Designing a minibinder against an Rrf2-family regulator

A site made largely of loops poses an awkward chemical problem: charged side chains and exposed backbone groups are already well served by water, and a binder must repay the cost of displacing it. The site considered here lies on a BadM/Rrf2-family transcriptional regulator from Methylophilus, and the binder is a helical protein of 80 residues. All structures and outcomes below are predictions, with no measured affinities behind them.

Target sequence: MQLTRFSDLGLRLLMYLAVNEREAPPVTVAEVAQQFNIARNHLVKVSATLTKYGYIQSIRGRTGGIVLARAPDQIRIGDVVRLLEGSEQLIDCDALHCVLNPACGLKAALHHSLMVFYETLNTYTLTDVLKGKSTGSIQQIQRNYIRLAG

Starting binder: LDEIIEMLKTEDLSLKELDRTSEELWRRKVAWIQYPVDILNAVKSPKVRKKYRKKFRRTQAKFRKALKLVYQKLAEKRAQ

A model of the two together, with the target as the first chain:
Amino acid sequence: MQLTRFSDLGLRLLMYLAVNEREAPPVTVAEVAQQFNIARNHLVKVSATLTKYGYIQSIRGRTGGIVLARAPDQIRIGDVVRLLEGSEQLIDCDALHCVLNPACGLKAALHHSLMVFYETLNTYTLTDVLKGKSTGSIQQIQRNYIRLAG
Amino acid sequence: LDEIIEMLKTEDLSLKELDRTSEELWRRKVAWIQYPVDILNAVKSPKVRKKYRKKFRRTQAKFRKALKLVYQKLAEKRAQ
Repeated sequence: MQLTRFSDLGLRLLMYLAVNEREAPPVTVAEVAQQFNIARNHLVKVSATLTKYGYIQSIRGRTGGIVLARAPDQIRIGDVVRLLEGSEQLIDCDALHCVLNPACGLKAALHHSLMVFYETLNTYTLTDVLKGKSTGSIQQIQRNYIRLAG
Repeated sequence: LDEIIEMLKTEDLSLKELDRTSEELWRRKVAWIQYPVDILNAVKSPKVRKKYRKKFRRTQAKFRKALKLVYQKLAEKRAQ
């Protein structure tokens, strides 16, 4: 099972913002897209979704950008993934020739497992997943960006 | 902000209190960040811009110090 690219990019964007030591100029979507070698338009959509739900705040103006709107230790990974995945169903029994629909035991078991998956992810905050080498690696990328951009 | 830094240095705060402090520091940082952007967009003089940047760096350093302290304290409490 793989998370969508949308969720992967959303988590990476939050991690990048969380370890950022720089407040001025703010991080831009263009910066993050460049550093992760990602199409900007994909990251714009991800950023817009995270802004809509209060994880990111836009800083307006020509030298503006984006910042985390919540402390990293207040951001639950399961809530973020659930938001970015957008679907609570693993299978579509109505689209399949399922003889046990609507009382399908398989659908119920899969739904329960998905809820446990998100519950388990919610035992982790953004701070928890940033421990170790991930923080150092991202901060190095950010310092290199500022040095080369200057 | 100096008050929060001093509190973090001198008081033995619970996990709940440290979480609340972390949230408050982040909220203040987010509210503050728009200010430098607005100033630097409006001010044209390089001399005046340099003066404001020095002021912004000082405030930025205080936020960085406060956040480092609160996360250090949180890590210590969670390890016990």

Each mutant is compared with the parent sequence, meaning the best design so far. The starting binder has no reliably modelled position on the target.

The first mutant changes binder Trp26 to Val and Gln34 to Val in helix 2, and Gln60 to Glu in helix 3, and it ranks worse. Neither it nor the parent docks convincingly, so contacts cannot explain the difference.

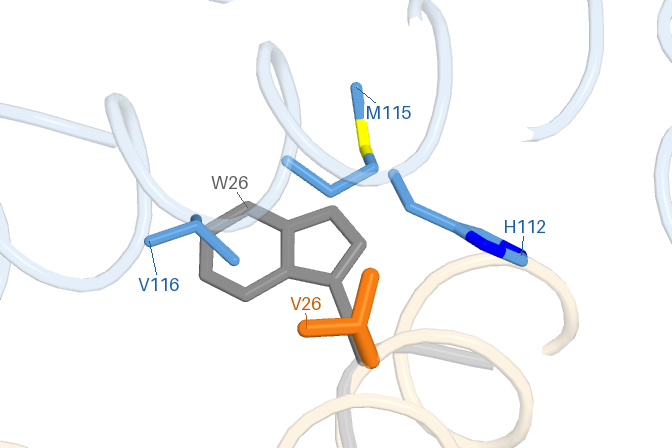
Trp26 to Val near target His112, Met115 and Val116, with the old binder laid onto the new pose; in the close-ups the old side chain is gray, the new one orange and the target's residues blue. Only one of the repeated predictions is pictured each time, with dashes for its possible hydrogen bonds; the discussion ignores those that don't recur across predictions.

Changing binder Asp19 to Gln, Val37 to Arg and Arg64 to Tyr is predicted to weaken binding. The placement remains uncertain, and no single mutation can be blamed.

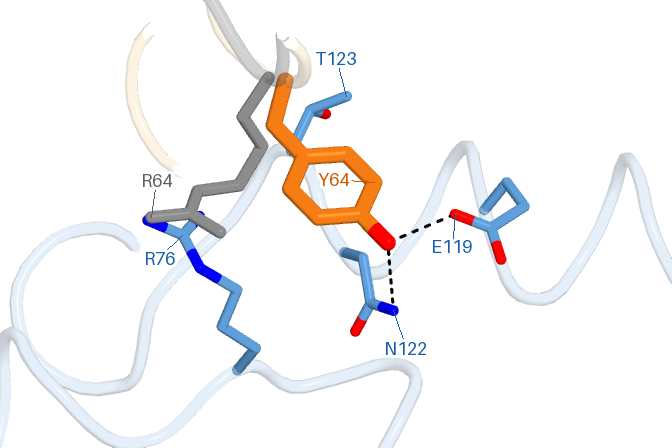
Arg64 to Tyr near target Arg76, Glu119, Asn122 and Thr123, with the old binder laid onto the new pose.

With Leu74 to Lys, in helix 3, the binder is more likely to bind, by the model. A defined complex emerges, in which the lysine forms a salt bridge with target Asp73. Leucine offers nothing to a carboxylate, so the new charge pair plausibly fixes the binder in place. This mutant becomes the parent sequence.

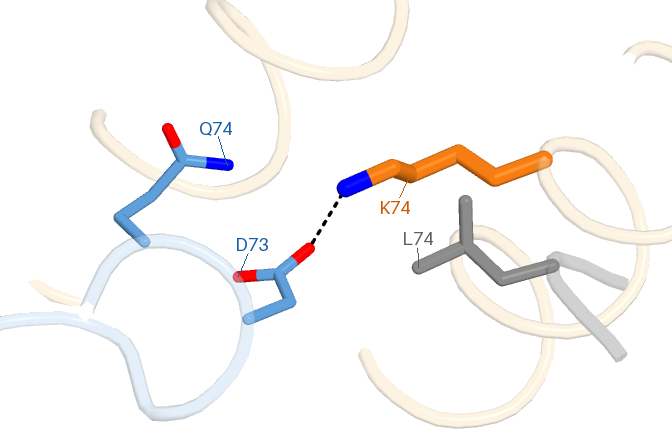
Leu74 to Lys, with target Asp73 and Gln74.

Together, binder Asp19 to Glu, Val30 to Arg and Lys51 to Glu are predicted to destabilize the complex. The defined placement is lost. In the parent, Asp19 hydrogen-bonds to target Gln74, Val30 grazes target Gln57 and Val67 to Ala69, and Lys51 has no consistent partner. Arginine may be too large for position 30, though the mutations are not separated.

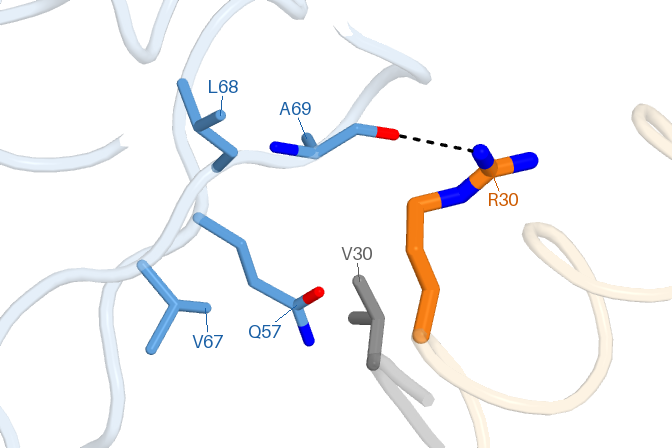
Val30 to Arg, with target Gln57, Val67, Leu68 and Ala69.

The mutant carrying binder Trp26 to Phe and Val37 to Tyr ranks far worse and no longer docks reliably. Trp26 had rested against target Leu68, Arg70, Ala71 and Pro72, hydrogen-bonding to the backbone of the first two; phenylalanine is aromatic too but lacks the indole NH. Val37 had fitted against target Pro26 and Ile59, where tyrosine may be too bulky. Either change could be responsible.

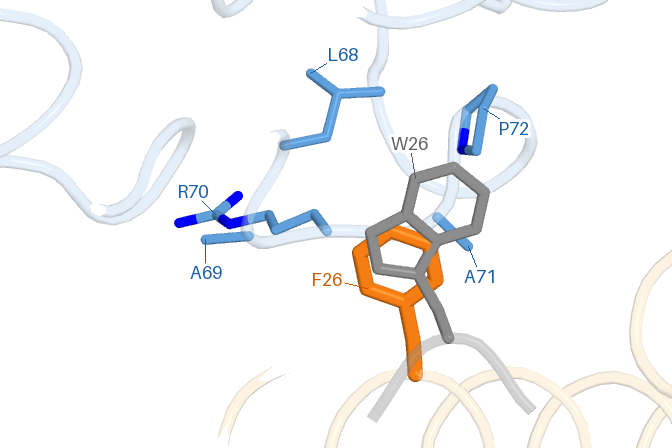
Trp26 to Phe, with target Leu68 through Pro72.

Binder Lys74 to Glu is predicted to weaken binding greatly. The salt bridge to target Asp73 disappears, and the settled pose with it. Since neither leucine nor glutamate supports a defined complex here, the positive charge is probably what matters.

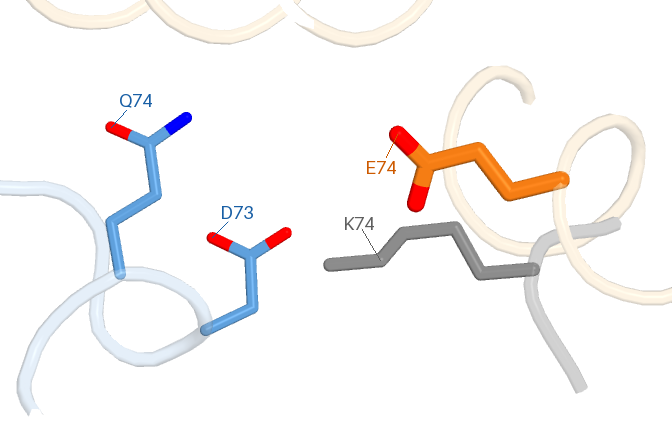
Lys74 to Glu, with target Asp73 and Gln74.

Shortening binder Gln34 to Asn makes binding less likely, by the model. Glutamine hydrogen-bonds to the backbone of target Arg60, whereas asparagine only brushes target Gln57 to Arg60, apparently unable to reach with one methylene fewer. Binder Val37 and Asn41 also lose packing, and new polar contacts from binder Arg64 and Arg78 do not compensate.

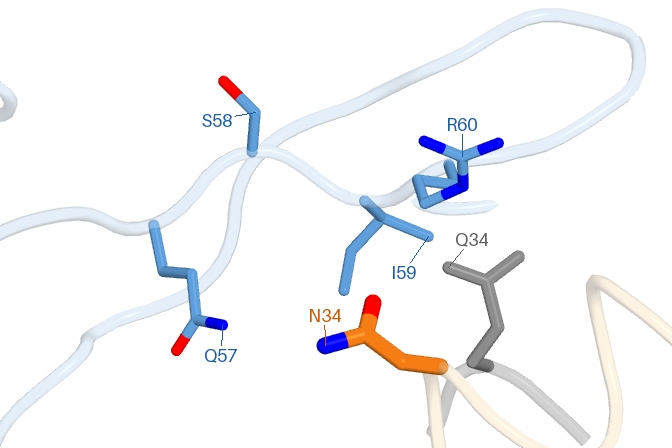
Gln34 to Asn, with target Gln57, Ser58, Ile59 and Arg60.

A large predicted destabilization follows binder Val30 to Tyr with Asn41 to Thr. No dependable pose remains. Asn41 had hydrogen-bonded to target Thr63, which the shorter, branched threonine may not manage. Val30 has now been enlarged in two mutants that lose their placement, hinting at limited room, although neither tests it alone.

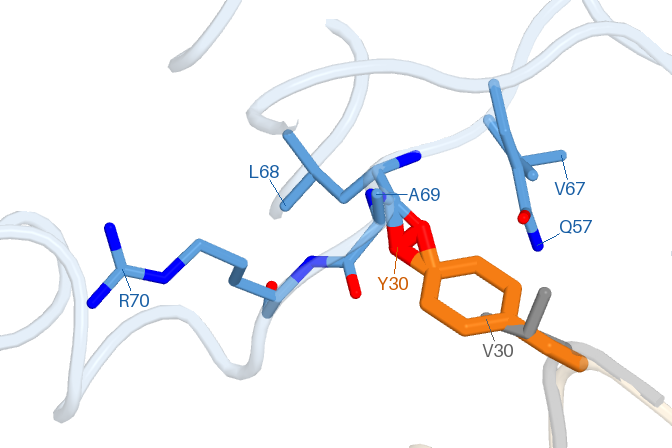
Val30 to Tyr, with target Gln57 and Val67 through Arg70.

Binder Gln60 to Glu, on its own, leaves the ranking essentially unchanged. Glutamine only skims the target loop from Asn20 to Glu23, while glutamate hydrogen-bonds to the backbone of target Glu23 and Ala24. Placing an acid beside an acidic loop may offset that gain. The parent is retained.

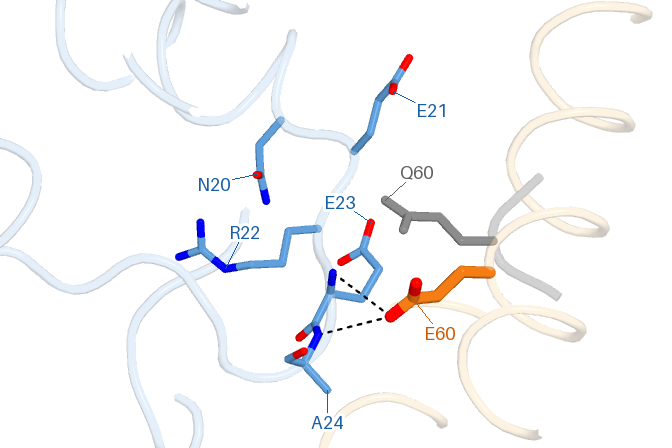
Gln60 to Glu, with target Asn20 through Ala24.

The next mutant combines binder Glu23 to Ser, Asn41 to Glu and Arg53 to Phe, and is predicted to strengthen binding. Ser23 gives up most of the packing on target Gln74, and Phe53 loses a hydrogen bond to the backbone of target Ala24. Glu41 trades contact with target Thr63 for a hydrogen bond to the backbone of target Arg62, while binder Pro36 and Val37 gain packing. Carboxylates suit the exposed NH groups of loops, but the credit cannot be divided. All three mutations enter the parent sequence.

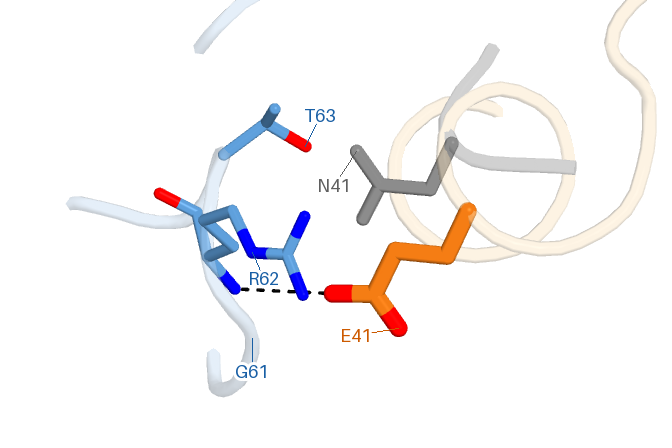
Asn41 to Glu, with target Gly61, Arg62 and Thr63.

Binder Pro36 to Val ranks better and is carried forward. Valine actually touches target Ala24 less than proline does. Around it, binder Val30, Trp32 and Gln34 gain packing on target Gln57, Glu23 and Arg60, respectively, while binder Val37 and Leu40 lose theirs on target Thr63. Removing proline restores a backbone NH to helix 2, which may let the helix seat differently.

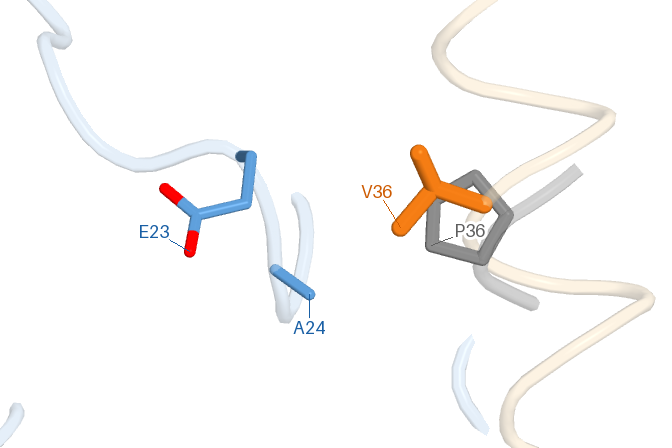
Pro36 to Val, with target Glu23 and Ala24.

Predicted binding holds about level with binder Gln60 to Arg and Tyr71 to Arg. Arg60 replaces a hydrogen bond to the backbone of target Glu21 with a salt bridge to target Glu23, and binder Arg64 pairs with target Glu21. Arg71, however, gives up the tyrosine's packing and hydrogen bonds among target Thr127, Asp128 and Lys131. The parent stands.

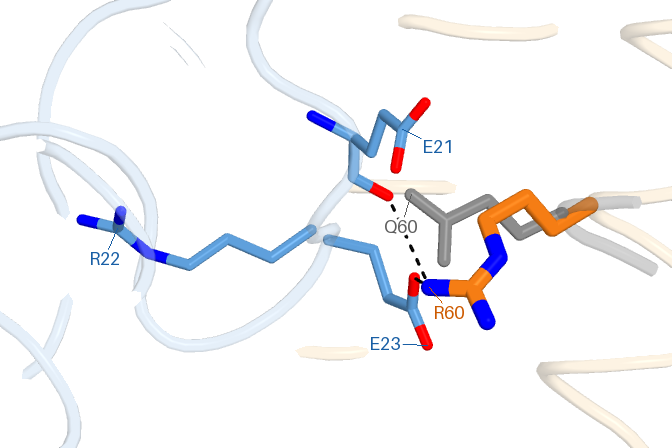
Gln60 to Arg, with target Glu21, Arg22 and Glu23.

Binder Gln60 to Arg alone also ranks about the same and is not adopted. The salt bridge to target Glu23 forms again, but may be too exposed to water to add much. By comparison with the preceding mutant, replacing binder Tyr71 appears to cost little.

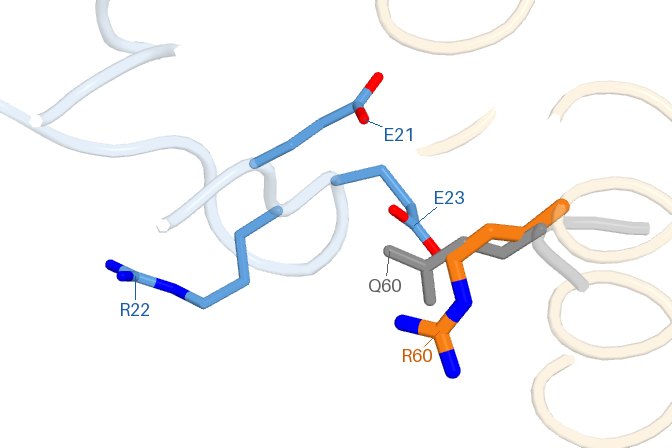
Gln60 to Arg as a single mutation, with target Glu21, Arg22 and Glu23.

Reverting binder Phe53 to Arg while changing Val70 to Ala is predicted to stabilize the complex. Both positions lose contact: Phe53 had lain against target Glu23 and Ala24, which arginine hardly reaches, and Val70 had grazed target Asp73. Binder Gln60 and Arg64 meanwhile settle against target Glu21. Less hydrophobic bulk beside acidic residues may help, though the contacts do not establish a cause. This becomes the parent sequence.

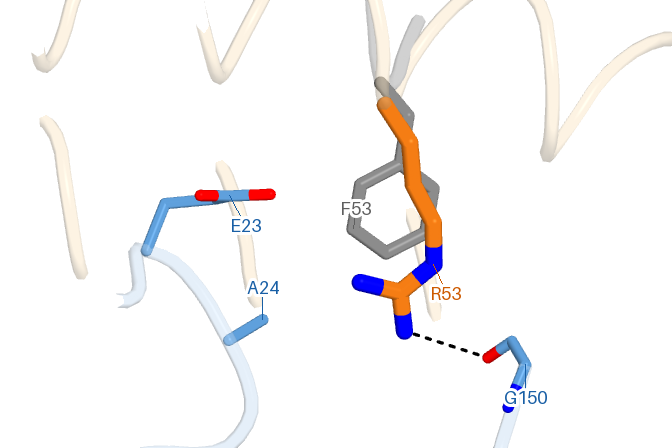
Phe53 to Arg, with target Glu23, Ala24 and Gly150.

Binder Asp19 to Gln, now tested alone, is predicted to weaken binding. It removes a like-charge approach to target Asp73, but also the aspartate's hydrogen bond and packing with target Gln74, leaving a bond from the binder's backbone. Binder Ser22 loses its hydrogen bond to target Asp73 as well. The short side chain seems to fit this polar network better, despite its charge.

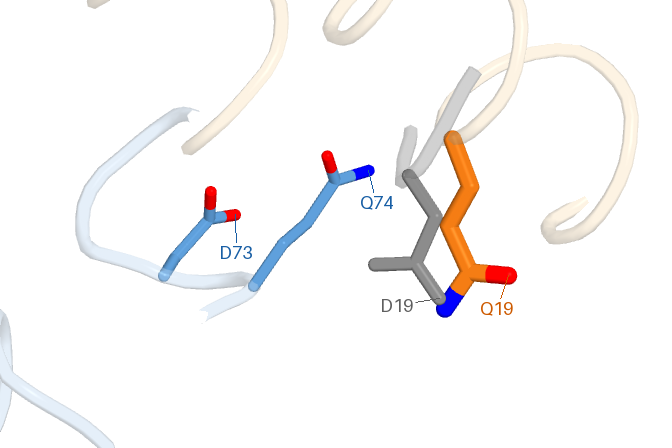
Asp19 to Gln, with target Asp73 and Gln74.

With binder Ser22 to Ala, the design ranks worse. Alanine has no hydroxyl to donate to target Asp73, and binder Asp19 again loses its side-chain contacts with target Gln74. The two binder residues probably support one another.

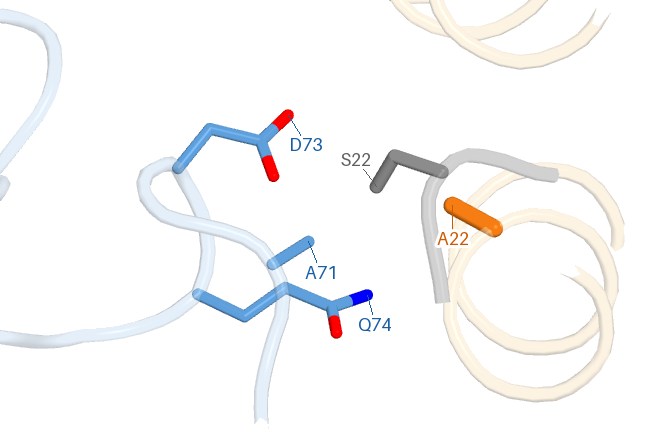
Ser22 to Ala, with target Ala71, Asp73 and Gln74.

The best design is therefore the mutant that restores Arg53 and introduces Ala70. It differs from the start by Glu23 to Ser, Pro36 to Val, Asn41 to Glu, Val70 to Ala and Leu74 to Lys, ranks far better, and has a confidently predicted interface.

Final binder: LDEIIEMLKTEDLSLKELDRTSSELWRRKVAWIQYVVDILEAVKSPKVRKKYRKKFRRTQAKFRKALKLAYQKKAEKRAQ

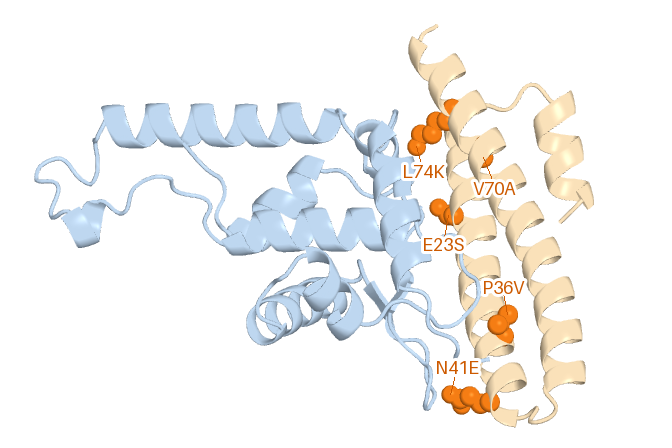
The whole final complex, with the target pale blue, the binder pale orange and side chains that differ from the start as orange spheres.

For this target, the predictions favor a binder that surrounds target Asp73 and Gln74 with polar partners: lysine at binder position 74, a hydroxyl at 22 and the short aspartate at 19. They favor glutamine's reach at binder position 34 for the backbone of target Arg60, and valine over proline at 36. Less directly, they support binder Trp26 against target Leu68 to Pro72, compact hydrophobic residues at 30 and 37, and Glu41 at the target's Gly61 to Thr63 loop. Binder Arg64 and Arg78 add modelled salt bridges to target Glu21 and Asp128, while positions 60 and 71 appear tolerant. The changes to avoid are an acid at binder position 74, shortening Gln34, lengthening Asp19, removing the Ser22 hydroxyl and, more tentatively, replacing Trp26 or adding bulk at 30 or 37.